Scientist: The target is a Rieske domain-containing protein from Verrucomicrobiota.

Target sequence: MMTKKLEMKMAEIFLKVADINELQEGRGIQKVVNNREIGLFCEDGQVFAIDGECPHVGGPLGEGFVEEGKVYCPLHGWPFDLKTGKCLTNSRAKVECFSTKVKDGEVFISLSE

Starting minibinder: SKRRYYEEIWLSIYRALMDKGYEKLRKNKKHRERLKEFRRKLGKILYGGGYDPDPPPPELNPEKLEKLLEEFRRFAEEVIQ

The predicted pose of the binder on its target:
């Protein structure tokens, strides 16, 4: 039985992190939400949110160059897939991805995990 | 640490490049390939360019680092102008 508890546990709390006009197609920004650094990106009209702290040495991923669905860390260029958070050159490296929602020109993310 | 000092200098140049040269990078594959090469060189000099598990950091070579940073600054200026 798919229980109402399972459905209720899937409910997420979304926090506003930006206005949509802060995002540029093919580019990201670095935000701080609840004391966590978040990388926000817009590509092909879709918004992505990932942990903004590169797991290598803490480079700000939201400030990285974006190309073909990836962001390159500003410090040493580790490429992270925006959909999965996986590092494409180091299979042991990954950043968390967060659900996003855009409503009335505002961008929200869910930090629940 | 000494590595953090050089990383902060690098980030300062990188941020200027992203602030003023982002669209030029998007339009020019040669610029993007050069940026990729600069990032790879930085990682190799600072951390040995290793993969997981991390190797011990190499002994720092300030002369190589300072030369790399000068070259990167000139590259950033070239892209911006």
């Amino acid at each position: 039985m798919m229980t109402k508890k399972l459905e209720m546990k899937m409910a997420e709390i979304f926090l506003k992190v930006a206005d949509i006009n802060e995002l540029q197609e093919g580019r990201g920004i670095q935000k701080v939400v609840n004391n966590r650094e978040i990388g926000l990106f817009c590509e092909d009209g879709q918004v992505f949110a990932i942990d903004g702290e590169c797991p290598h040495v803490g480079g700000p991923l939201g400030e990285g160059f974006v190309e073909e669905g990836k962001v390159y860390c500003p410090l040493h260029g580790w490429p992270f897939d925006l959909k999965t958070g996986k590092c494409l050159t180091n299979s042991r490296a990954k950043v968390e991805c967060f659900s996003t929602k855009v409503k009335d020109g505002e961008v929200f993310i869910s930090l629940s995990e | 640490s000494k590595r953090r000092y050089y990383e902060e200098i690098w980030l300062s140049i990188y941020r200027a490049l992203m602030d003023k040269g982002y669209e030029k990078l998007r339009k020019n594959k040669k610029h993007r390939e050069r940026l990729k090469e600069f990032r790879r060189k930085l990682g190799k000099i600072l951390y040995g360019g290793g993969y997981d598990p991390d190797p011990p950091p190499p002994e720092l070579n300030p002369e190589k680092l300072e030369k790399l940073l000068e070259e990167f600054r000139r590259f950033a200026e070239e892209v911006i102008q």

Every structure and effect on binding here is computed, not measured.

What does Y22R+L46R do to the binder in the first round?

Colleague: The modelled interaction gets weaker. Tyr22, on the binder's first helix, originally hydrogen-bonds to the backbone of target Gly26 and Val66 and rests against Arg27 and Phe65. Leu46, on its second helix, only grazes target His76. With both arginines, the binder cannot be placed reliably. Losing the tyrosine's contacts is a plausible cause, but the replacements are not separated.

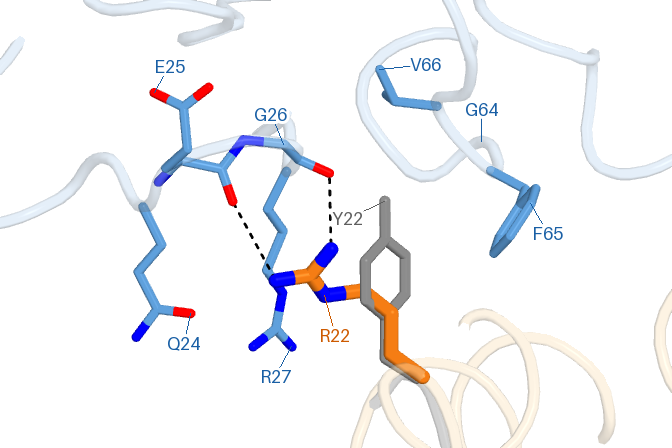
Y22R is shown near target Gly26, Arg27 and Phe65, with the old side chain gray, the new one orange and target residues blue. Throughout, dashed lines are the polar contacts of just the one model drawn; the text follows the consensus of the predictions, so the two can differ.

Scientist: How about W10L+D52S?

Colleague: It underperforms the starting design in silico. Trp10, on the binder's first helix, donates a hydrogen bond to the backbone of target Pro74. A leucine side chain cannot, and touches target Leu75 instead. In a binder loop, Ser52 drops the aspartate's faint contact with target Arg92. New contacts elsewhere, including a salt bridge from binder Lys36 to target Glu67, apparently do not compensate.

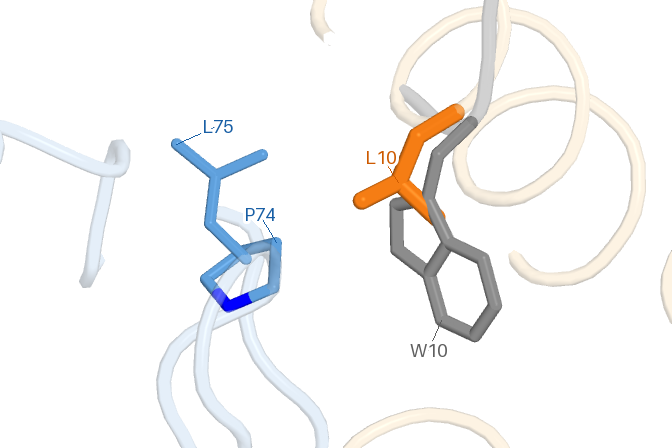
W10L is shown beside target Pro74 and Leu75.

Scientist: And the charge reversal K44D?

Colleague: The prediction hardly moves. Neither lysine nor aspartate at this second-helix position keeps in contact with the target, which probably explains the indifference to charge. The replacement is not kept.

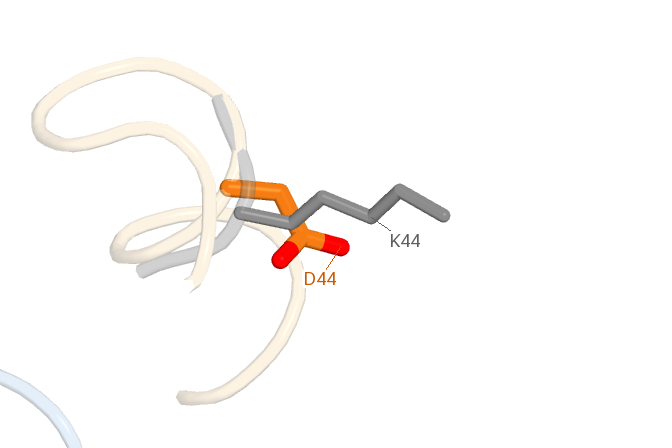
K44D is shown with no target residue near enough to draw.

Scientist: What happens with Y22A+L25F?

Colleague: It comes out far behind in the prediction. Alanine lacks the ring and hydroxyl behind binder Tyr22's contacts, while nearby Leu25, which lies against target Phe65, becomes bulkier. No dependable arrangement emerges, so lost contacts and possible crowding cannot be told apart.

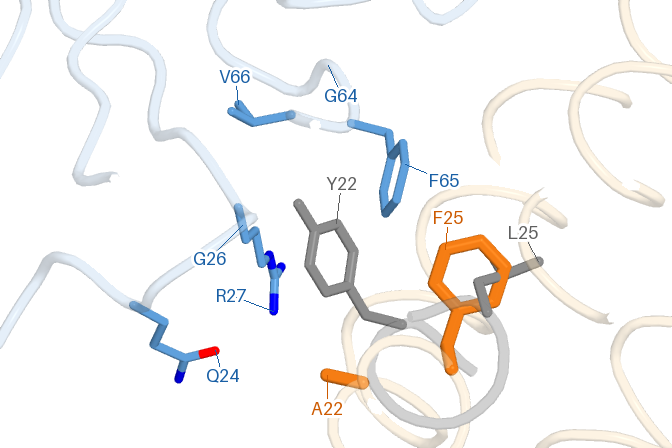
Y22A+L25F is shown near target Gly26, Arg27, Phe65 and Val66.

Scientist: What about W10Y+M18K?

Colleague: The modelled interaction gets much weaker. In the starting binder, Trp10 bonds to target Pro74, and the backbone of first-helix Met18 bonds to target Arg27. Tyrosine might miss the tryptophan's bond, and lysine might be repelled by that arginine, but the variant's placement is too uncertain to confirm either idea.

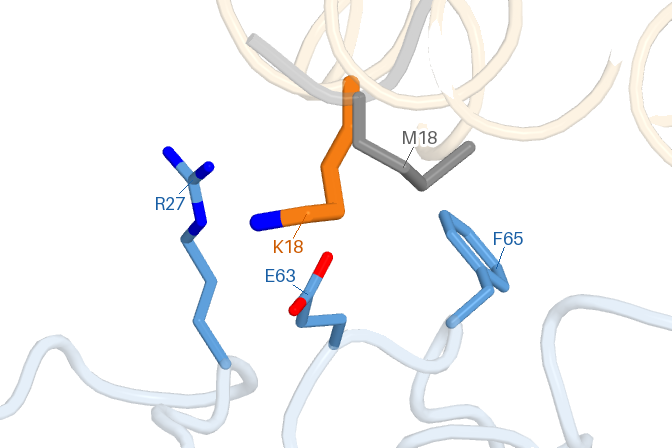
M18K is shown near target Arg27, Glu63 and Phe65.

Scientist: What does Y22L do alone?

Colleague: It underperforms in silico. Binder Leu22 still lies against target Arg27 and Phe65 but has no hydroxyl for the backbone of Gly26 and Val66. Binder Met18 also trades its hydrogen bond to target Arg27 for packing. These lost bonds seem to outweigh new links from binder Asp19 to target Arg27 and binder Tyr14 to target Glu63, at least in this design.

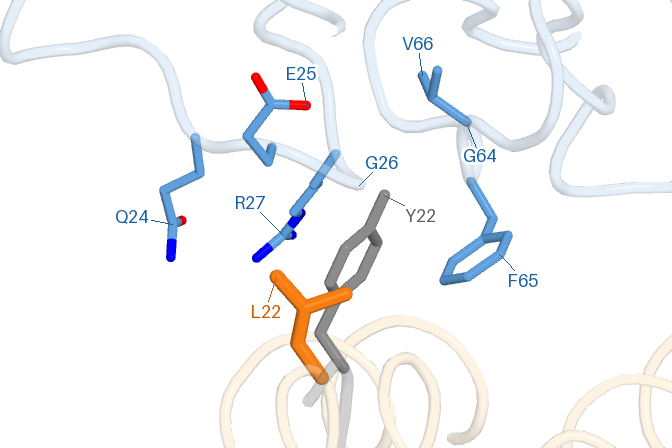
Y22L is shown near target Gly26, Arg27, Phe65 and Val66.

Scientist: How does M18A+R39K fare?

Colleague: It comes out about level in the prediction. Binder Ala18 keeps the bond to target Arg27, which uses the binder's backbone. On the second helix, Lys39 retains the arginine's contacts with target His76 and Gly77, adding Pro74 and a hydrogen bond to the Cys73 backbone. The extra contacts bring no clear gain, so the starting sequence remains the best design so far.

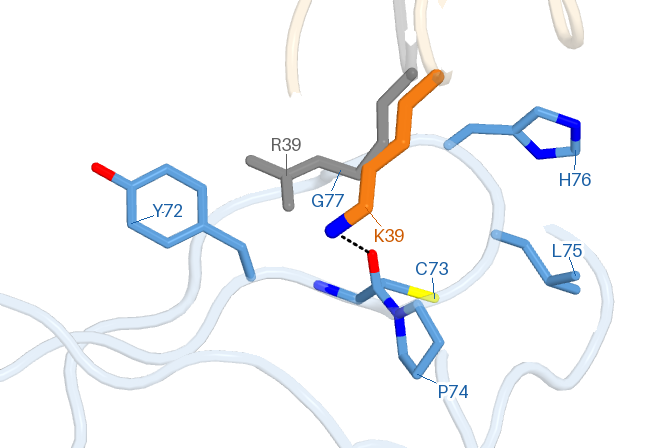
R39K is shown beside target Cys73, Pro74, His76 and Gly77.

Scientist: And R15Y?

Colleague: Here the modelled interaction gets weaker. Arg15, on the binder's first helix, forms a salt bridge with target Glu63. Tyrosine touches the same glutamate and hydrogen-bonds to it, but is neutral, which suggests that the positive charge itself matters.

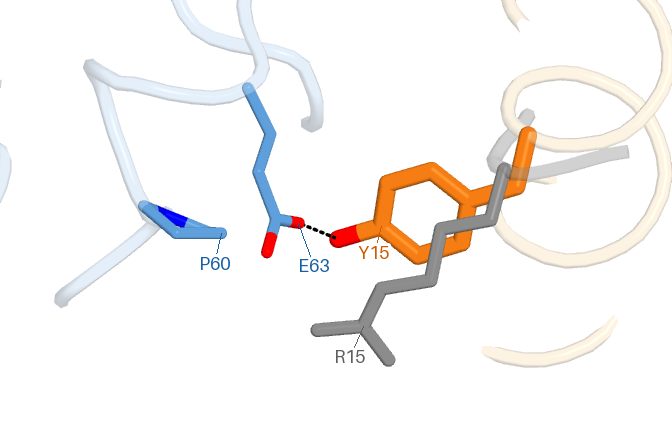
R15Y is shown with target Pro60 and Glu63.

Scientist: What comes of Y47E?

Colleague: Little changes in silico. Tyr47, on the binder's second helix, leans on target Val57 and His76, whereas glutamate merely brushes His56. That aromatic packing appears dispensable here, though removing it offers no advantage.

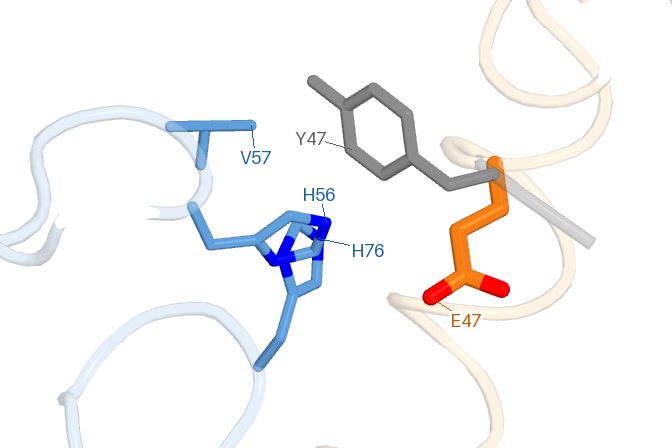
Y47E is shown near target His56, Val57 and His76.

Scientist: What about Y14F+D19F?

Colleague: The prediction is essentially a tie. Tyr14, on the binder's first helix, sits against target Pro74 and hydrogen-bonds to the Phe65 backbone. Phenylalanine keeps the packing without the bond. Binder position 19 only skims target Arg27 either way. The hydroxyl thus looks optional, unless the replacements offset each other.

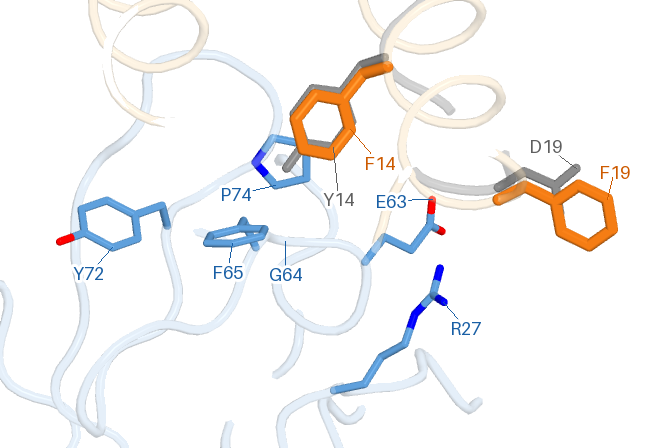
Y14F+D19F is shown near target Arg27, Phe65 and Pro74.

Scientist: How does the round with E7Y+Y14L go?

Colleague: That design underperforms badly in silico. On the binder's first helix, Glu7 has only glancing contacts with target Val57, Leu75 and His76, while Tyr14 supplies the ring against target Pro74. Losing that ring may be the problem, but the variant has no trustworthy placement, and the bulky Tyr7 could contribute.

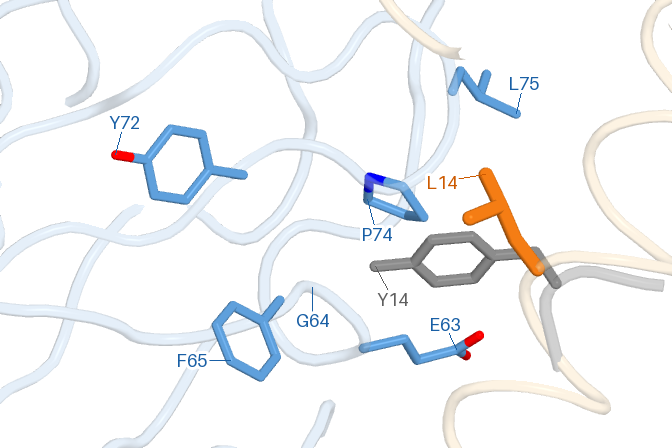
Y14L is shown near target Phe65, Tyr72 and Pro74.

Scientist: And Y14G by itself?

Colleague: It falls far behind in the prediction. Glycine removes the side chain that reaches target Phe65 and Pro74, and the binder no longer settles convincingly on the target. This isolates binder position 14 as important, probably for its packing, although glycine can also destabilize a helix.

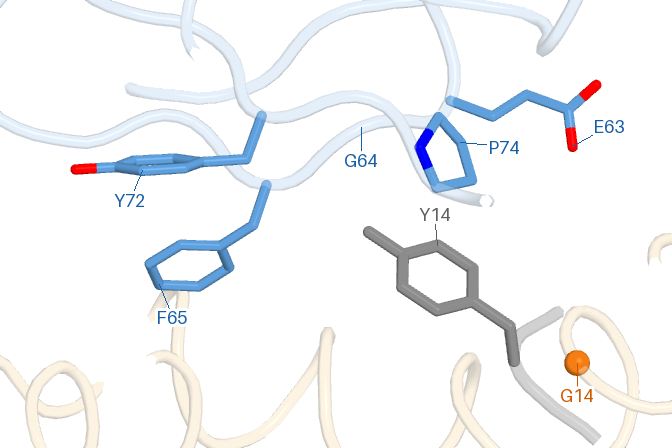
Y14G is laid onto the earlier design's pose, near target Phe65, Tyr72 and Pro74.

Scientist: What does M18S+R32M give?

Colleague: A weaker modelled interaction. Binder Ser18 keeps the backbone bond to target Arg27, adds a side-chain bond to it and touches Phe65. On the second helix, however, Arg32 lies along target Phe65 and Glu67 and pairs with the latter's charge, and methionine keeps none of this. That loss is a likely cause, though it is not isolated. The starting design still stands.

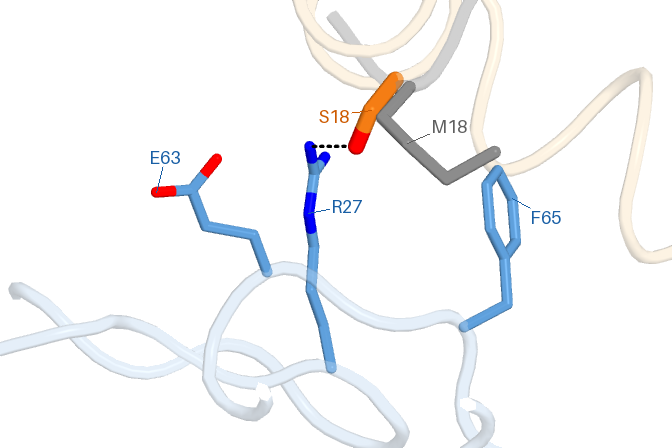
M18S is shown with target Arg27, Glu63 and Phe65.

Scientist: What happens with R39L?

Colleague: The modelled interaction gets much stronger, making this the best design so far. Binder Arg39 contacts target His76 and Gly77, whereas leucine nestles against Pro74 and Gly77. Lysine also reaches Pro74, without a gain in its paired round, so a compact, uncharged side chain seems to suit this patch.

The wider interface shifts too. Binder Leu35 meets target Phe65 as binder Tyr22, Leu25 and Arg26 leave it. Binder Tyr14 gains a bond to the backbone of target Glu63, and binder Glu33 nears the like-charged target Glu67. The benefit may therefore not be purely local.

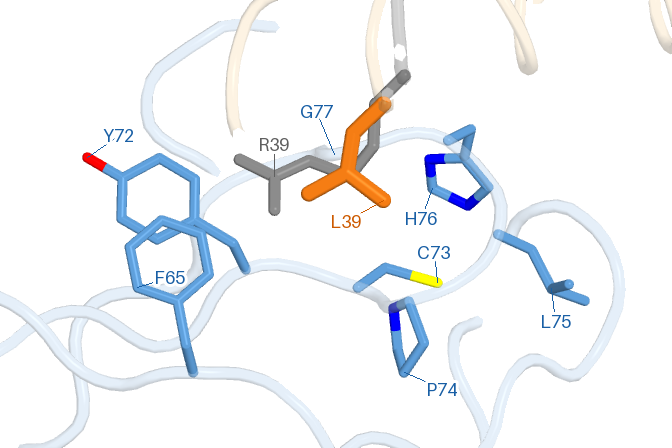
R39L is shown beside target Pro74, His76 and Gly77.

Scientist: With R39L carried forward, what does Y22L+L42F do?

Colleague: It outperforms R39L alone in silico and becomes the best design so far. Binder Leu22 gives up the tyrosine's bond to target Gly26 but fits against Gln24, Gly26 and Arg27. On the second helix, Phe42 touches target Leu75, as Leu42 does, with a larger nonpolar surface to offer. Target Arg27 also gains a salt bridge from binder Asp19 and packing from binder Met18.

Since Y22L alone sets the starting design back, either Phe42 supplies the gain or Leu22 suits the shifted interface, or both. This round cannot say which.

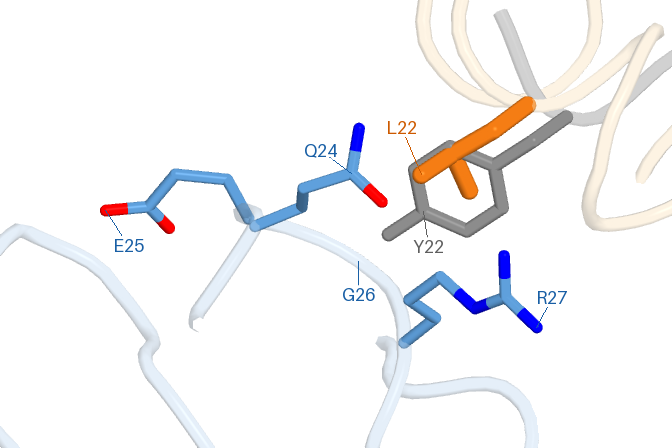
Y22L is shown with target Gln24, Glu25, Gly26 and Arg27.

Scientist: And Y14I on that design?

Colleague: It comes out behind in the prediction and is not kept. Isoleucine still touches target Pro74 but loses the tyrosine's bonds to the backbone of Glu63 and Phe65, and binder Leu22 slips off target Gly26. Given the earlier tolerance of phenylalanine, the missing ring may matter as much as the missing bonds.

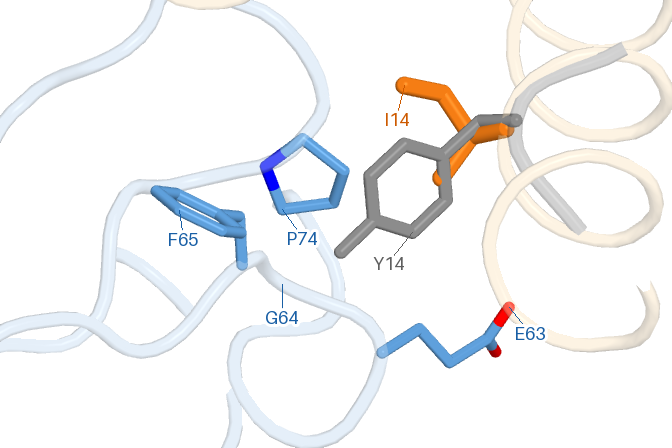
Y14I is shown near target Glu63, Phe65 and Pro74.

Scientist: Which design is best overall?

Colleague: The one carrying Y22L+R39L+L42F, which comes out far ahead of the start in the prediction, with a confidently modelled interface.

Its sequence is: SKRRYYEEIWLSIYRALMDKGLEKLRKNKKHRERLKEFLRKFGKILYGGGYDPDPPPPELNPEKLEKLLEEFRRFAEEVIQ

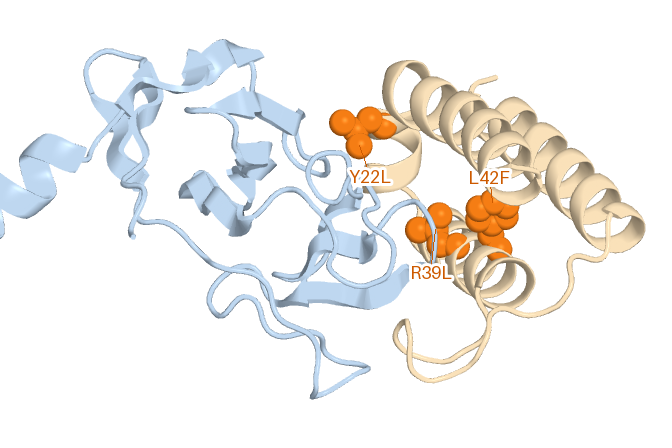
The whole final complex is shown with the target pale blue, the binder pale orange and the side chains that differ from the start as orange spheres.

Scientist: So what does this target want from a binder?

Colleague: The predictions favor nonpolar cover for the target stretch from Pro74 to Gly77. Leucine at binder position 39 has the clearest support, along with an aromatic ring at 14. Binder Trp10 adds a hydrogen bond to that stretch's backbone, while binder Leu11 and Phe42 cover target Leu75.

Around this patch they favor complementary charges: binder Arg15 for target Glu63 and, less certainly, binder Arg32 for target Glu67. Binder position 22 depends on context, with tyrosine preferred at the start and leucine accommodated alongside Leu39 and Phe42. Binder positions 44 and 47 accept acidic residues with little effect.

The predictions argue against glycine or an aliphatic side chain at 14, giving up the charge at 15 and, on paired evidence only, replacing Trp10 or putting alanine or arginine at 22.